The binder covered a largely hydrophobic patch on an SRPBCC family protein, where a helical stretch rich in leucine lies beside a loop of proline and glycine. All structures and outcomes reported here were computed with a structural model and remain plausible but untested predictions.

Target sequence: MAHLEARVTVQAPADRVWTAVHEDLEAAPRWAGYLKRAVLLDGDRPGPGRRVRYDLDLPGGITLTLRPTVWDRPRRCEGEFVDSPLGGTWSYVYTESGGATDVVYAMDYRLRGLLRFAGGLVEGRYEEGVQEGMRLLKQYVEGQG

Starting minibinder sequence: HHHHSSSEVAAAQRFVLRIADFIEREVDRRSGEEDSERGRRRRRRARRAVARARRAVRSSDVSEEDYERASRMLKPFL

Predicted complex (target, then binder):
Amino acid sequence: MAHLEARVTVQAPADRVWTAVHEDLEAAPRWAGYLKRAVLLDGDRPGPGRRVRYDLDLPGGITLTLRPTVWDRPRRCEGEFVDSPLGGTWSYVYTESGGATDVVYAMDYRLRGLLRFAGGLVEGRYEEGVQEGMRLLKQYVEGQG
Amino acid sequence: HHHHSSSEVAAAQRFVLRIADFIEREVDRRSGEEDSERGRRRRRRARRAVARARRAVRSSDVSEEDYERASRMLKPFL
């Protein structure tokens, strides 16, 4: 089981940050690091239980499918990785103060099946992508004004 | 076969093979950009590692150790 945590402070209300991360999937590749696209798999809009597949631009062509299990807009979104080469949990916690939002992303994950024996191949690049994605999220949301 | 489904085996094979393909593309790109003796030796080692990793994971009898070995062969070149 591996753990990754990334943090950023965004000078915007939590509502706007939440929208960028969890709802405006078409725009997500503009800030989400190694992301090629985000595709809603269930229903007509994001929400609890509705899977989103992320196609990543990393060596190996990884796709991750996230299923939210906690949808406490705009404070906390948590869920699982499903139908993916990795398993585990992910979380976003948004703490709004003084017109700004502290964002904490965390995940506890493992590579599934035989991939756990090849797991080091892209882990560092994925972690770098998450850290860069948080920085770009800040830039993107703050640039929207 | 009771340890791993054919879907898991196929997914692991695809992943390792895609990584090998990525390394090969990078080796080819660098051959066109820069050509020192140290660089040529590193590229030769990378090509050998790619070839060995591909062989290690294309068998239907691929073991957990085979995937680990392939991973160790490829990782220095990422």

At the start, the binder's first helix placed F15, R18, I19 and F22 along the target's P59–I62 loop, while its third helix lay against target L114, F117 and L121. Each mutant was compared with the parent, meaning the best design up to that point.

The double mutant I19L/E64L ranked worse than the starting design. Binder I19 had touched target P59, G60 and L121, and binder E64 had rested on L114 and F117 while forming a salt bridge with R116. Leucine cannot keep that charge pair, but the mutant had no reliable binding geometry, and neither mutation could be singled out.

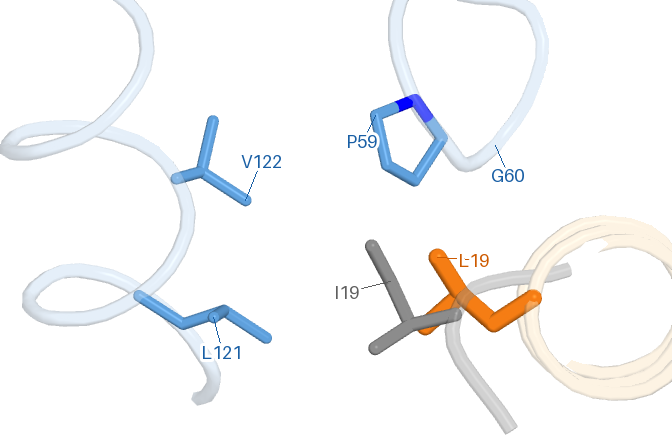
Binder mutation I19L beside target P59, G60, L121 and V122, with the old side chain in gray, the new one in orange and target residues in blue. Here and below, any dashes link polar atoms that lie close in one sampled model; the text counts only contacts that most of the models share.

F15Q with Y67F ranked far better and became the parent. Binder F15 had spanned target G60, I62, L115, A118, L121 and V122, whereas Q15 met only L115. Binder F67, lacking the tyrosine hydroxyl, kept target L114 and added F117. Elsewhere, binder E8 gained a hydrogen bond to the L114 backbone, and target A118 exchanged its contact with binder S71 for one with I19. The helices may have settled more favorably, although the two mutations were not separated.

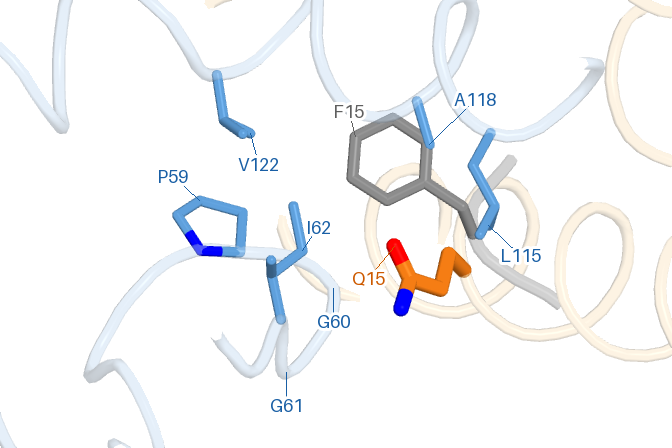
Binder mutation F15Q between the target's P59–I62 loop and L115, A118 and V122.

I19V ranked worse. In the binder's first helix, isoleucine had reached target P59, A118, L121 and V122, but valine retained only P59 and L121. Being one carbon smaller, it probably filled this hydrophobic site less completely.

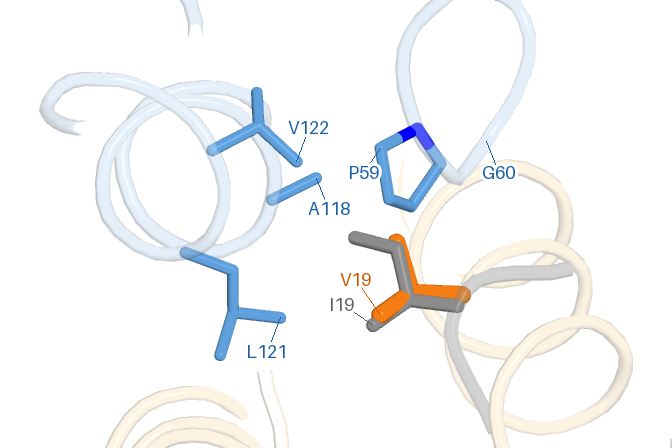
Binder mutation I19V among target P59, G60, A118, L121 and V122.

F22Y ranked better and was carried forward. The ring, further along the first helix, still lay against target P59 and R125, and the tyrosine now formed a hydrogen bond with R125. The likely benefit was a polar interaction added without sacrificing aromatic packing. Binder Q15 also shifted from target L115 to I62 and A118.

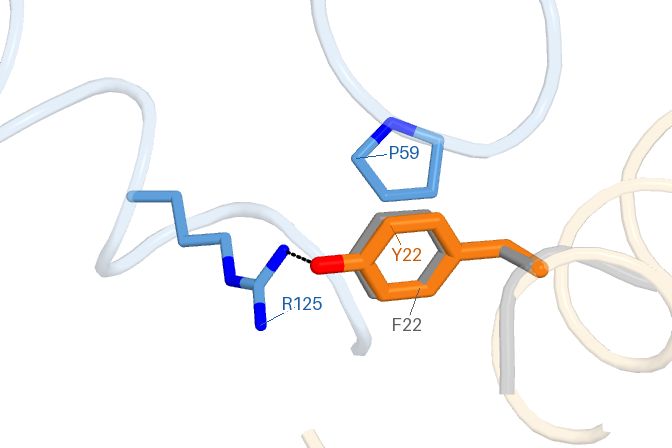
Binder mutation F22Y next to target P59 and R125.

Together, A11R and S71K ranked better, and both entered the parent. Binder A11 had only grazed target L115, whereas arginine packed against it, hydrogen-bonded to T63 and formed a salt bridge with D83. In the third helix, K71 gave up serine's hydrogen bond to the target F117 backbone but lay across both F117 and L121. Binder E8 lost its backbone hydrogen bond as well. The longer reach of the new side chains apparently outweighed these losses, though their shares were not isolated.

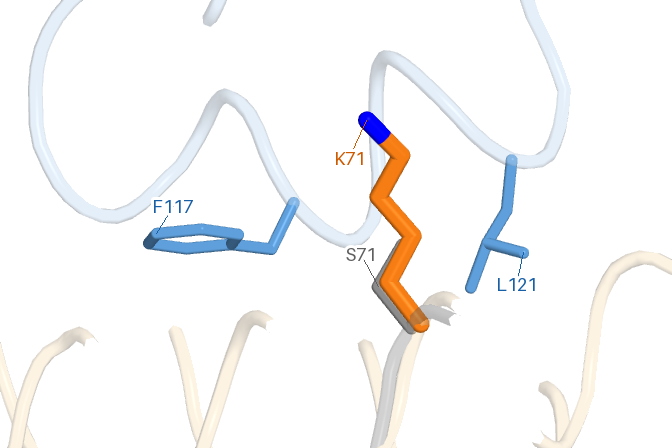
Binder mutation S71K beside target F117 and L121.

K71W ranked far worse. The flexible lysine had fitted against target F117 and L121, and with tryptophan the binder could not be placed with confidence. A rigid double ring may be too bulky here, despite the hydrophobic surroundings.

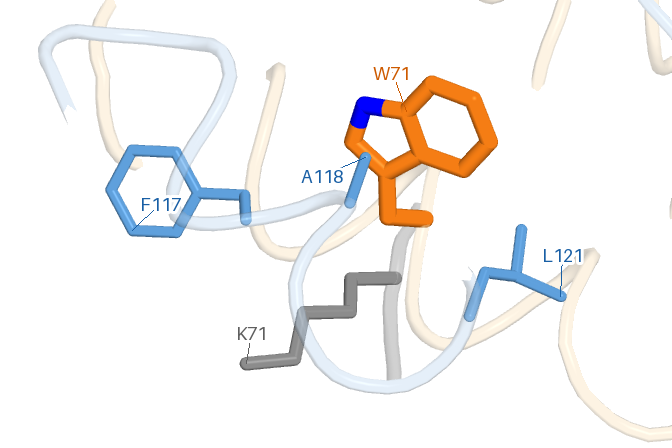
Binder mutation K71W with target F117, A118 and L121.

Combining Q15K with F67A also ranked far worse. In the parent, binder Q15 touched target I62, and binder F67 covered L114 and F117. No dependable complex emerged for the mutant, so the cause could have been the missing ring, the new charge near hydrophobic residues, or both.

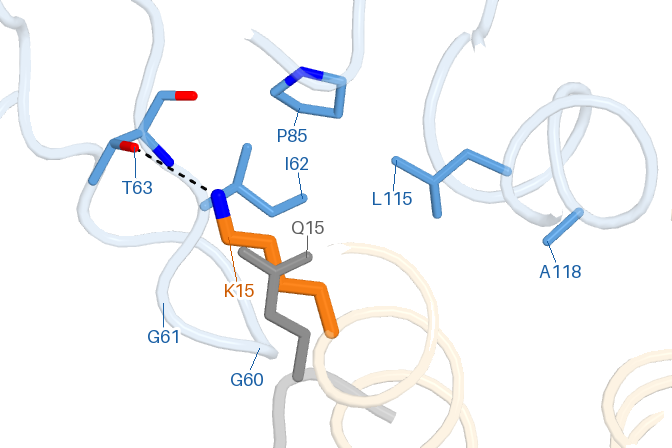
Binder mutation Q15K near target G60–T63, P85, L115 and A118.

The R11E/K71W mutant ranked far worse. Its binding mode was uncertain, but glutamate would be expected to repel target D83, the salt-bridge partner of binder R11. Because K71W had been very damaging alone, this pair revealed little about position 11 itself.

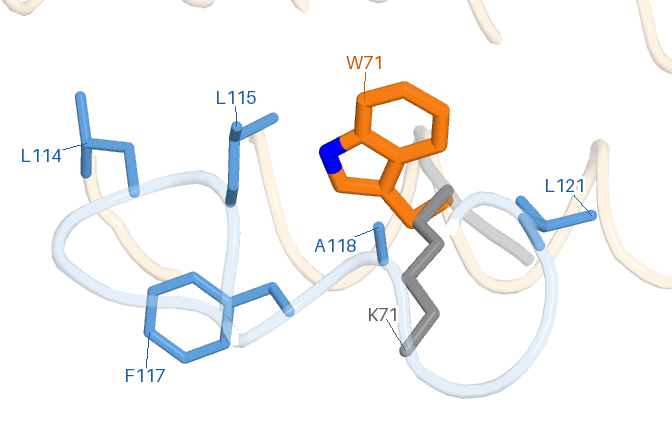
Binder mutation K71W, from the R11E/K71W pair, among target L114, L115, F117, A118 and L121.

With Q15G, the design ranked worse. Glycine lost the contact with target I62 and only brushed G60 and A118. Binder R11 also lost its bonds to target T63 and D83, although binder E8 and I19 gained contacts. A side chain at position 15 may help seat the neighboring arginine, and glycine also tends to destabilize helices.

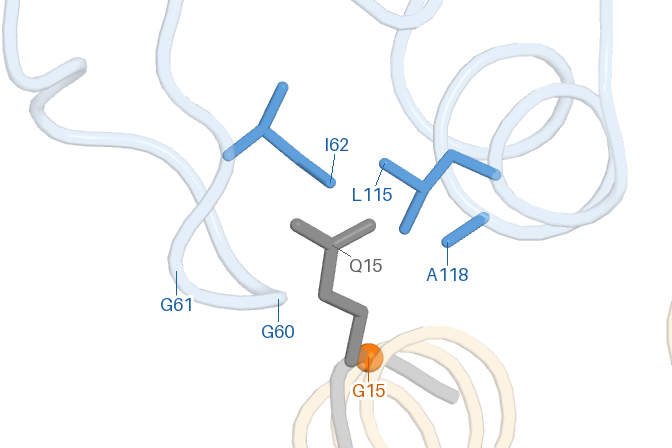
Binder mutation Q15G beside target G60, G61, I62, L115 and A118.

V9W likewise ranked worse. Both side chains, early in the first helix, touched only target L114, but in the mutant binder F67 no longer reached that leucine. The larger ring thus found no new partner and may have disturbed the existing packing.

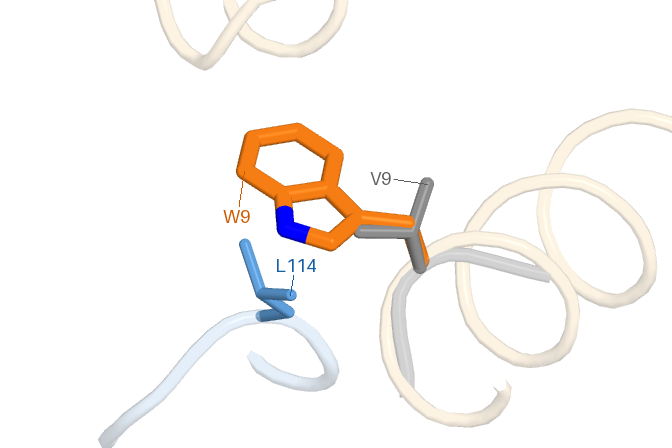
Binder mutation V9W against target L114.

H4M paired with A12N ranked far worse. Binder H4, in the N-terminal loop, and A12, in the first helix, had both contacted target L114. The mutant yielded no trustworthy arrangement. A larger, polar asparagine could have crowded the leucine, but an effect of H4M could not be excluded.

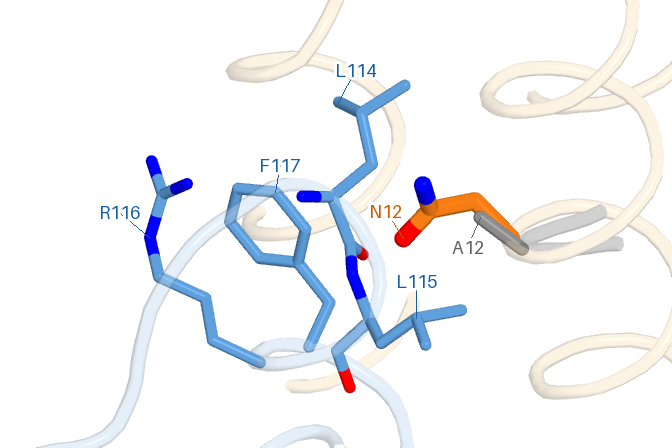
Binder mutation A12N, overlaid on the parent's pose, with target L114–F117.

The combination of V16L and R18M ranked far worse. These first-helix residues had rested on target A118 and G60, respectively, and their replacements could not be located reliably. Such small target residues allow a close approach that leucine might obstruct, while methionine removed a surface charge. Neither explanation was tested alone.

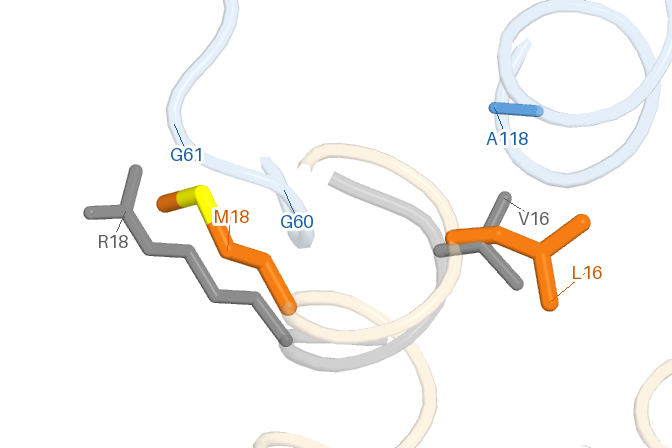
Binder mutations R18M and V16L near target G60, G61 and A118.

K71R ranked about the same as the parent, so lysine stayed. Arginine kept the contact with target L121 and lost the one with F117, suggesting that another long, flexible side chain could serve without touching both.

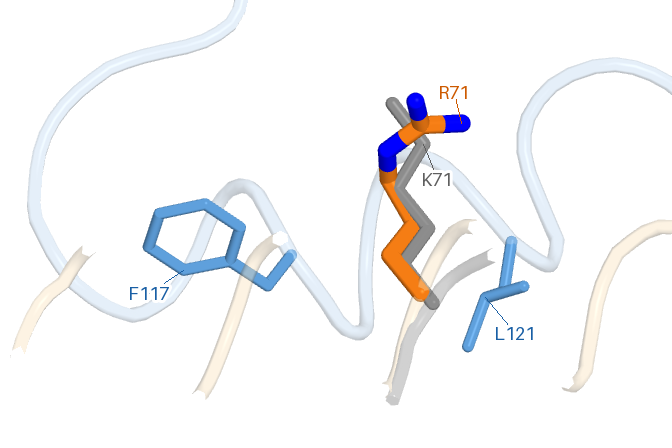
Binder mutation K71R alongside target F117 and L121.

R11Q with L74A ranked far worse. Glutamine could not reproduce the salt bridge from binder R11 to target D83, and alanine removed most of a third-helix side chain that had leaned on target L121. Either loss may have mattered, and the modelled complex was too uncertain to distinguish them.

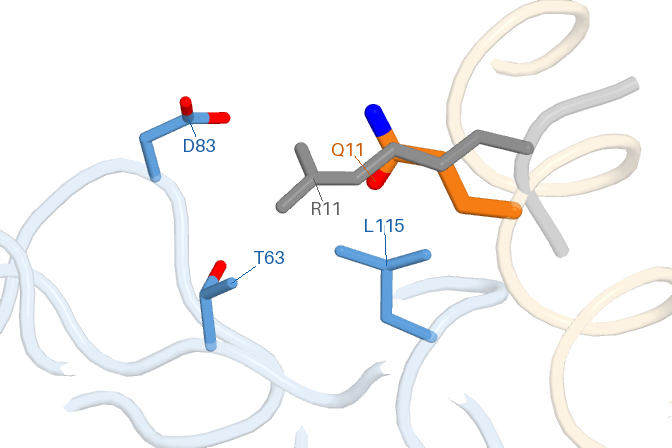
Binder mutation R11Q, superimposed on the parent's pose, with target T63, D83 and L115.

K71V left the ranking essentially unchanged and was not adopted. Valine contacted target F117 and L121 just as lysine had. This implied that binder position 71 did not require a positive charge and that modest aliphatic packing was sufficient.

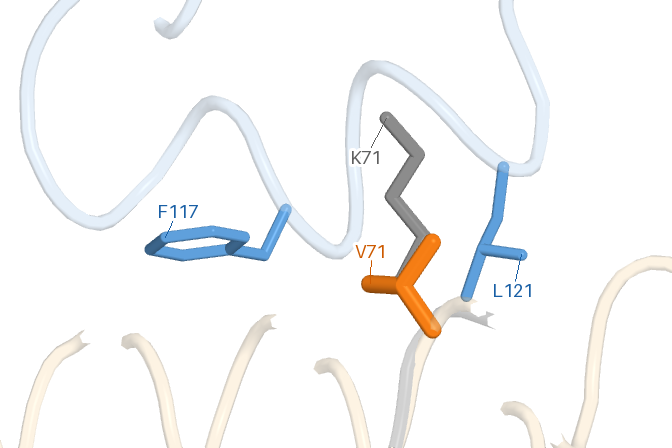
Binder mutation K71V next to target F117 and L121.

The R11E/K71F mutant ranked far worse. Binder E11 made neither of arginine's bonds to target T63 and D83 and only skimmed P85 and L115. Binder F71 spread over target L115, F117, A118 and L121, and binder E8 and Q15 gained hydrogen bonds to the target backbone. However, binder V16, R18 and I19 lost contact with A118, G60 and P59, respectively. Charge reversal, aromatic bulk or both may have shifted the first helix, at a cost that the new contacts did not repay.

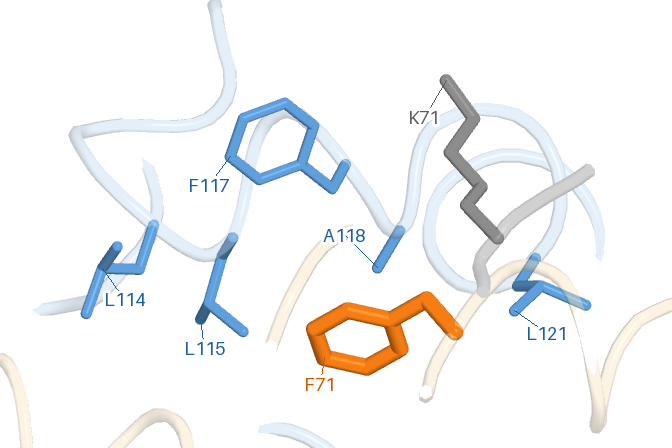
Binder mutation K71F among target L114, L115, F117, A118 and L121.

E64M together with F67W ranked far worse. Both third-helix residues had packed against target L114 and F117, and E64 had also paired with target R116. The mutant had no well-defined placement, leaving the lost salt bridge and the enlarged ring as possible causes.

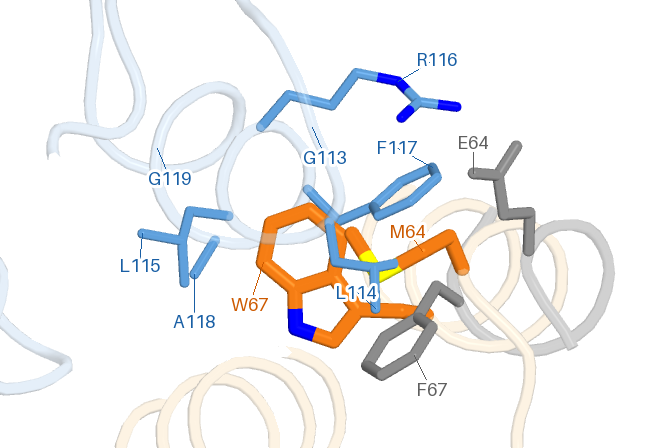
Binder mutations F67W and E64M, laid onto the parent's pose, along target G113–G119.

The best design overall carried A11R, Q15 in place of F15, F22Y, Y67F and S71K. It ranked far better than the starting design, and its interface was predicted with confidence.

Final sequence: HHHHSSSEVARAQRQVLRIADYIEREVDRRSGEEDSERGRRRRRRARRAVARARRAVRSSDVSEEDFERAKRMLKPFL

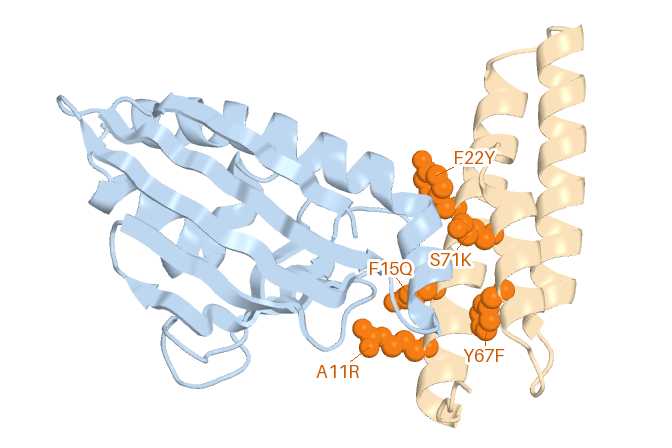
The whole final complex, with the target in pale blue, the binder in pale orange and side chains that differ from the start as orange spheres.

Taken together, the predictions favored a binder that fitted closely around target L114, F117 and L121. Binder H4, E8, V9 and A12 surrounded L114, phenylalanine at 67 bridged L114 and F117, and V16 and L74 met A118 and L121, respectively. Isoleucine was preferred to valine at binder position 19 and glutamine to glycine at 15, while position 71 accepted lysine, arginine or valine. Around this hydrophobic center, the favored design had matched polar partners: binder R11 for target T63 and D83, binder Y22 for target R125, and binder E64 for target R116.

The predictions disfavored tryptophan at binder positions 9 and 71, and the smaller side chains tried in place of Q15 and I19. With less certainty, because the evidence came from paired mutations, they also argued against replacing R11 or E64, enlarging A12 or V16, shortening L74, or greatly changing the size of F67.